Substitutions in a nanobody against a Corynebacterium winged helix-turn-helix transcriptional regulator

Target: MKAFVDPDLSGGIITPSALTQGQLNSGSATRSFTAQNLLKEIADRWVVLILMSVADGGKRYGEIQAMVEGISQKVLSQRLATLTRLGMLTRTSHPETPPRVVYALTEMGESAVPSARALMNWVEEQAAQ

Starting nanobody (numbered sequentially, like the target): QVQLQESGGGLVQAGGSLRLSCAASGTKVFLYDMGWYRQAPGKQREWVAGIAYNGKTNYADFVKGRFTISRDNAKNTVFLQMNSLKPEDTAVYYCNREPTEYGTGFGPWGKGTQVTVSS

In silico complex, binder last:
């Protein structure tokens, strides 16, 4: 397969299948990661658990922490920031007293959950043996 | 060990209501699609209702409109609210994770909880 070199991505390669299958939104399409960098950021049990914790609807920080047993405040904050930066979560501050901050899946985040769930479920099944 | 403990069954008159609970340990219910099943004496265990990992619910035709599945992920518990009960709803009720197309099957079954609906 012949790869295309995108001059806007230093050292990056865009394959023809990515160009023919993906239709980027004109004017707002942004690619903030490579496949290896994305994998490095999300190949983490905490990331999988966090994504799954909000799969049925947005949640506040404390709700996520309660669902993801054993996660420290430092790690949860770091992972939420990473997932928001990657475009997998939204962080919305509702103007209440005190303000209500909700994390929810984006379309990108939703698309990742079936794969992350399959991996986590398989891992848990192996560990239960 | 994954363990599921069903509770909330009992004897109720036709038209009555019961709320079943399924407390899980050794796993987290929010990781799975969860379902309620029932088995009457001499019959095969049959699916009643399901709640997917993303919160979407579905129901067998024979209970649609009368039963509501829900969960409390923080308590690691799945519920089945059963209204307008009929004698034919009499069975032992069980919860379990639902099998997936990628090879995850049922987990261990609990003892179930008996529901008896008198006419």

All structures and effects on binding here are computational predictions, not measurements.

1. Q: What does Gly55Ser do in the nanobody's CDR2, where the glycine grazes target Asp56? A: It brings a predicted loss. Serine rests against Asp56 and hydrogen bonds to it, so the new contacts do not explain the result. The loop may need glycine's backbone freedom.

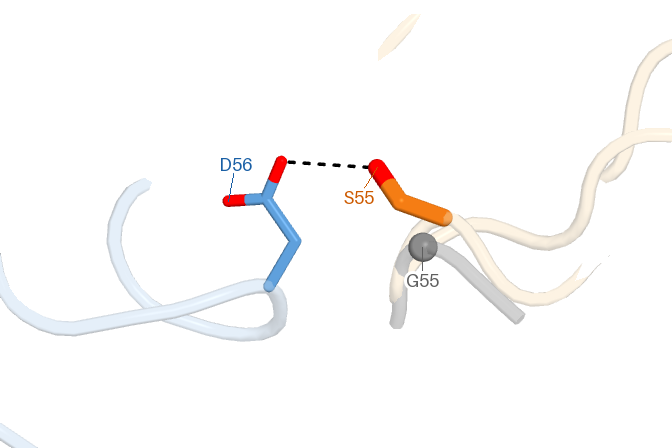
Gly55Ser near target Asp56, with the old side chain gray, the new one orange and target residues blue. Here and below, any dashes link polar atoms that lie close in one sampled model; a bond that most other predictions lack is treated as absent in the text.

2. Q: What about Gly103Ala, at a CDR3 position with no lasting target contact? A: This mutant outperforms in silico and becomes the best design so far. Alanine only brushes target Glu125, so the benefit may come from a less flexible loop.

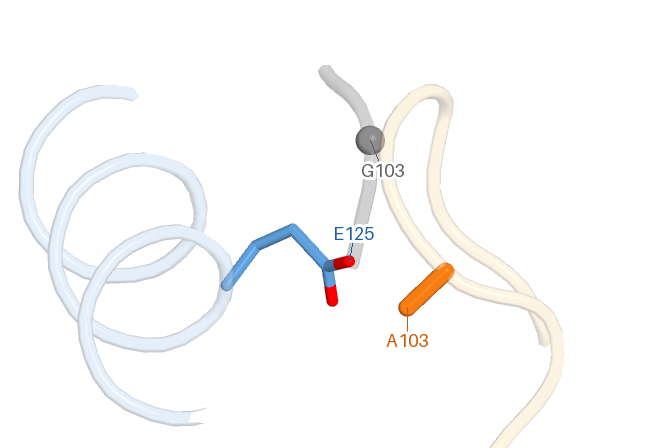
Gly103Ala near target Glu125, with the old binder overlaid on the new pose.

3. Q: CDR2's Asn54 lightly touches target Ala55 and Asp56; how does Asn54Asp fare? A: It is far less likely to bind, by the model, which finds no reliable placement. The added negative charge is probably repelled by Asp56.

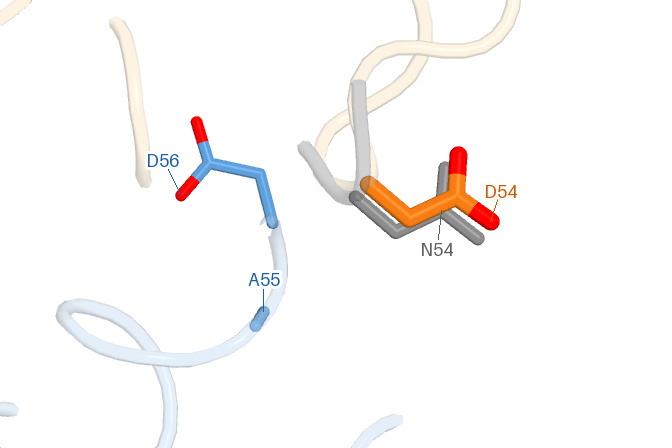
Asn54Asp beside target Ala55 and Asp56.

4. Q: What follows from Asp33Leu in CDR1, where the aspartate forms a salt bridge with target Arg117? A: The substitution is computed to be unfavorable. The nanobody shifts: Leu33 meets target Phe4 and Asp6, while framework Trp47 and Asn58 reach Phe4 and Arg45 reaches Met1. These contacts apparently cannot replace the charge pair.

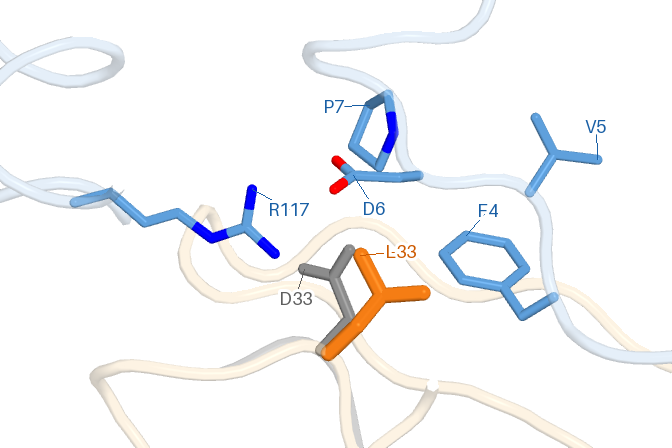
Asp33Leu with target Phe4, Asp6 and Arg117, the old binder overlaid on the new pose.

5. Q: CDR1's Lys28 lies against target Glu69 in a salt bridge; what does Lys28Arg change? A: Predicted binding is about the same, and lysine stays. Arginine keeps the salt bridge, suggesting that either positive side chain serves.

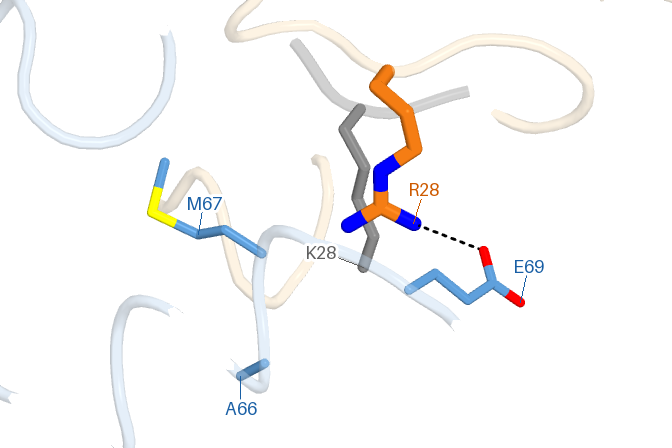
Lys28Arg near target Ala66, Met67 and Glu69.

6. Q: How does Tyr102Met do, replacing a CDR3 ring that leans on target Asn121 and Trp122? A: The mutant is expected to be a weaker binder. Methionine contacts target Ala118 instead, and its flexible chain probably covers this helix less well than a flat ring.

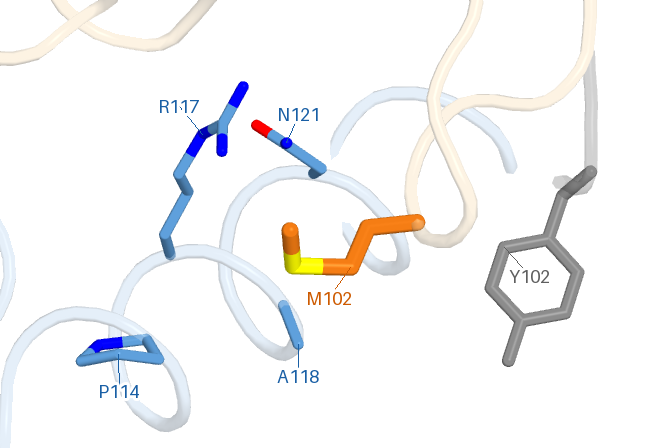
Tyr102Met near target Ala118 and Asn121, with the old binder overlaid on the new pose.

7. Q: What happens with Gly55His, at the CDR2 glycine that skims target Asp56? A: It underperforms in silico. Histidine sits against Asp56, but as with serine, more contact does not help, which again suggests the loop prefers glycine.

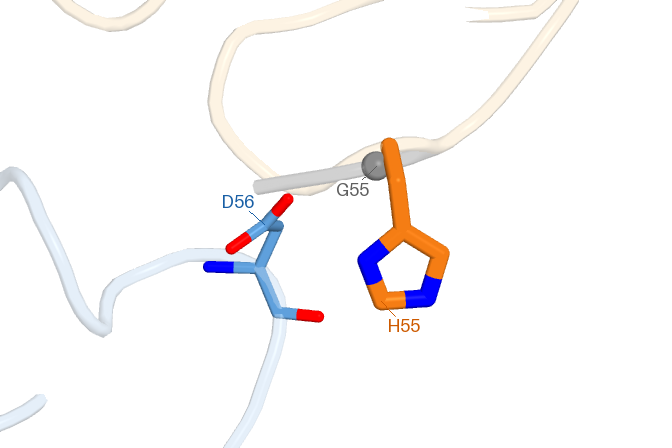
Gly55His beside target Asp56.

8. Q: CDR1's Phe30 nestles against target Met52, Ser53 and Met67; what is the effect of Phe30Lys? A: The predicted loss is large, and the model cannot settle on a complex. This methionine-rich patch likely suits an aromatic ring and offers a charge little compensation for leaving water.

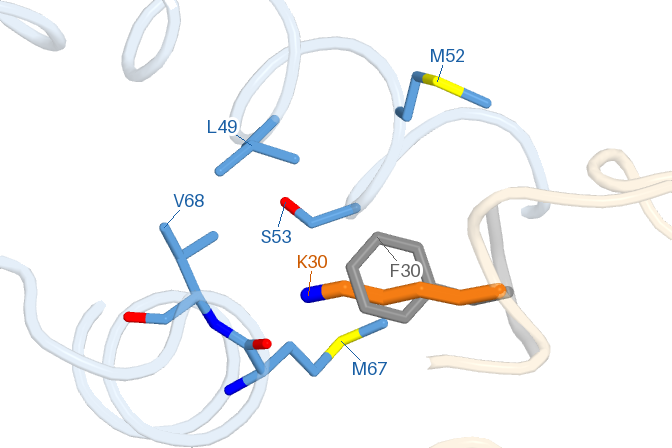
Phe30Lys, overlaid on the earlier pose, near target Met52, Ser53 and Met67.

9. Q: What comes of Arg97Ala in CDR3, where the arginine has no persistent target contact in the best design so far? A: It is computed to be highly unfavorable, with no dependable binding arrangement. Direct contacts do not explain this. Arg97 paired with target Glu125 in the starting design, so its charge may still matter, or it may support the loop.

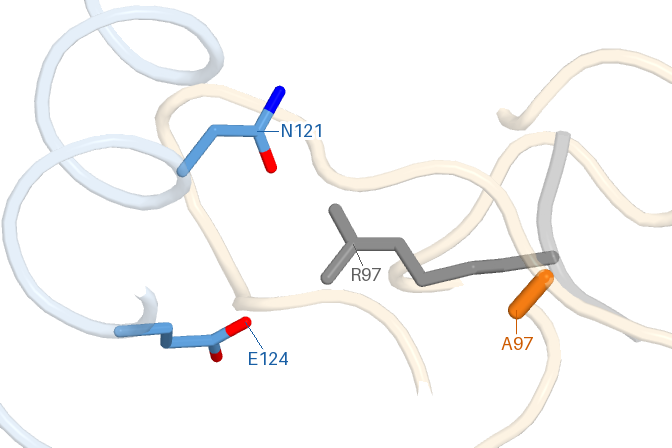
Arg97Ala, overlaid on the earlier pose, near target Asn121 and Glu124.

10. Q: CDR1's Leu31 sits against target Leu49, Met52 and Met120; how does Leu31Arg turn out? A: The mutant is expected to be a much weaker binder, and its position on the target becomes uncertain. Burying a bulky, charged group among these hydrophobic residues is probably too costly.

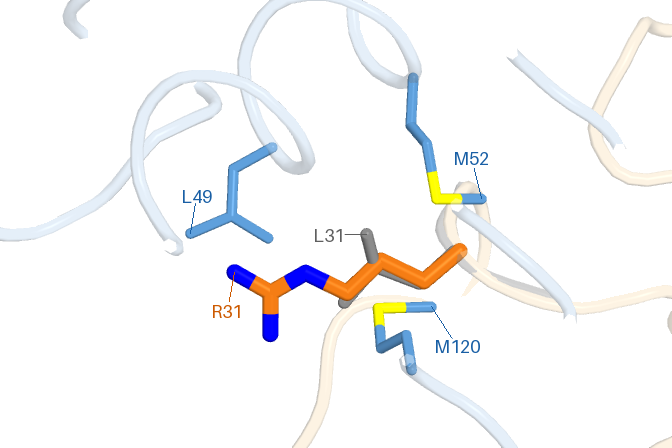
Leu31Arg, overlaid on the earlier pose, near target Leu49, Met52 and Met120.

11. Q: What does Tyr32Trp do in CDR1, where the tyrosine touches and hydrogen bonds to target Glu124? A: It gives a predicted gain and joins Gly103Ala in the best design so far. Tryptophan keeps a hydrogen bond to Glu124 and lies against target Asn121. Its larger ring plausibly covers more of the helix while still supplying a donor.

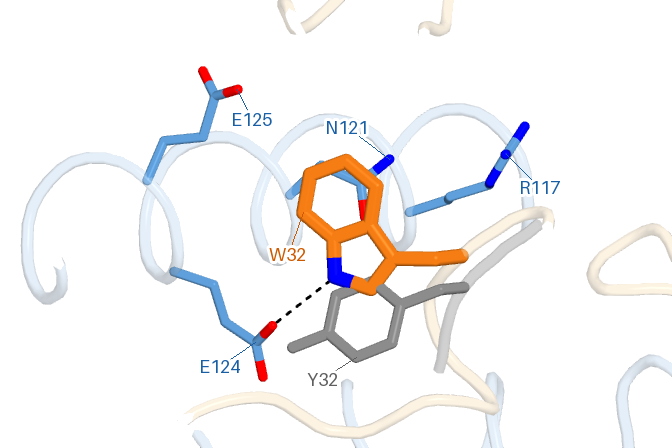
Tyr32Trp near target Arg117, Asn121, Glu124 and Glu125.

12. Q: With Trp32 in place and Asn54 still grazing target Ala55 and Asp56, what does Asn54Asp do? A: It again underperforms badly in silico, leaving no trustworthy pose. Repulsion from Asp56 remains the likely cause.

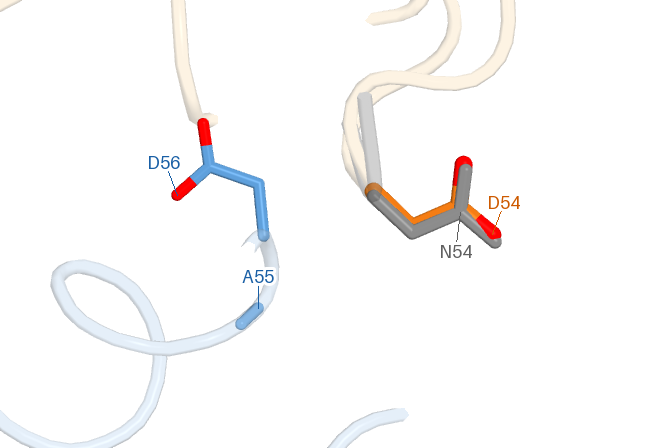
Asn54Asp, overlaid on the earlier pose, beside target Ala55 and Asp56.

13. Q: And Asn54Lys, at that same light contact with target Ala55 and Asp56? A: This mutant is more likely to bind, by the model, and becomes the best design so far. Lysine reaches target Glu110 to form a salt bridge. Elsewhere, nanobody Arg97 regains its bridge to Glu125, while framework Asn73 loses a hydrogen bond to Asp56. Acidic surroundings would explain why lysine helps here and aspartate hurts.

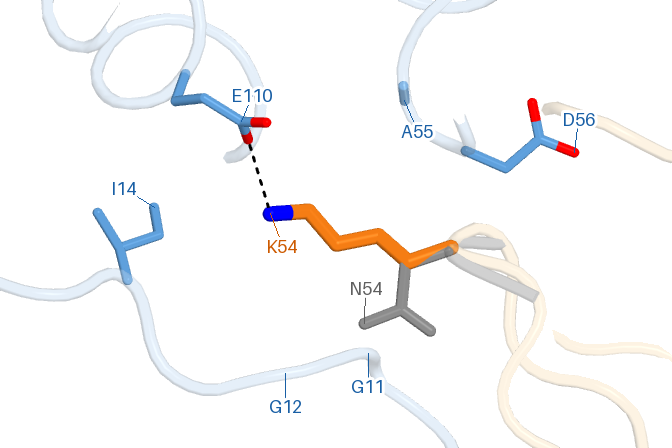
Asn54Lys with target Ala55, Asp56 and Glu110, the old binder overlaid on the new pose.

14. Q: CDR2's Tyr53 fits against target Met52, Ala55, Val113 and Arg117; what about Tyr53Lys? A: A large predicted loss follows, with no convincing complex. Lysine probably fills this largely nonpolar site poorly and brings a like charge close to Arg117.

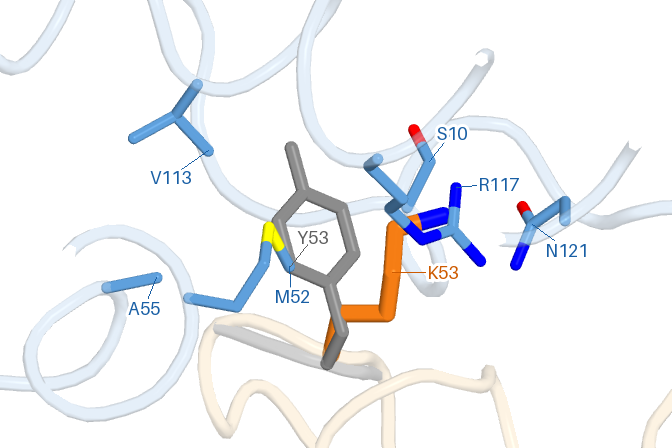
Tyr53Lys, overlaid on the earlier pose, near target Met52, Ala55, Val113 and Arg117.

15. Q: What results from Pro99Met, at a CDR3 proline that makes no consistent target contact? A: It is computed to be unfavorable and is not kept. Methionine finds no steady partner either, and the pose shifts. The nanobody loses Leu31's backbone hydrogen bond to Asn121, Arg97's bridge to Glu125 and Tyr102's contact with Ala118. Proline may hold CDR3 in a useful shape.

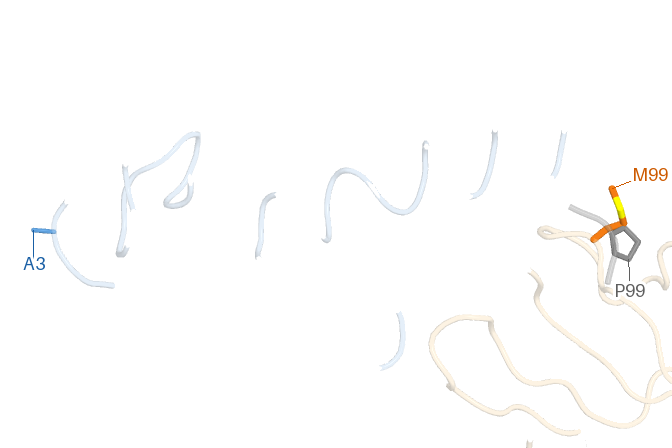
Pro99Met with target Ala3.

The best design overall carries Gly103Ala, Tyr32Trp and Asn54Lys. It has a confidently modelled interface and is expected to be a much stronger binder than the starting nanobody.

Final nanobody: QVQLQESGGGLVQAGGSLRLSCAASGTKVFLWDMGWYRQAPGKQREWVAGIAYKGKTNYADFVKGRFTISRDNAKNTVFLQMNSLKPEDTAVYYCNREPTEYATGFGPWGKGTQVTVSS

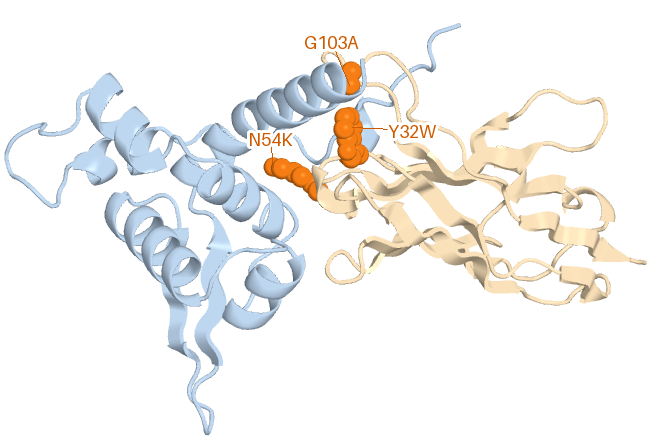
The final complex, with the target pale blue, the nanobody pale orange and side chains that differ from the start as orange spheres.

The predictions favor a hydrophobic center: nanobody Phe30, Leu31 and Tyr53 surround target Met52 and extend to Met67, Met120 and Val113. Along the target's last helix, they favor tryptophan at nanobody position 32, donating a hydrogen bond to Glu124, tyrosine at 102 and alanine at 103.

Around this center, the modelled interface pairs opposite charges. Nanobody Asp33 meets target Arg117, lysine or arginine at 28 meets Glu69, Lys54 meets Glu110, and Arg97 meets Glu125. Framework Arg71, never varied, pairs with Asp56.

The predictions argue against positive charges at nanobody positions 30, 31 and 53, a negative charge at 54, and giving up Asp33 or Arg97. They also favor keeping Gly55 and Pro99, which scarcely meet the target but may shape their loops.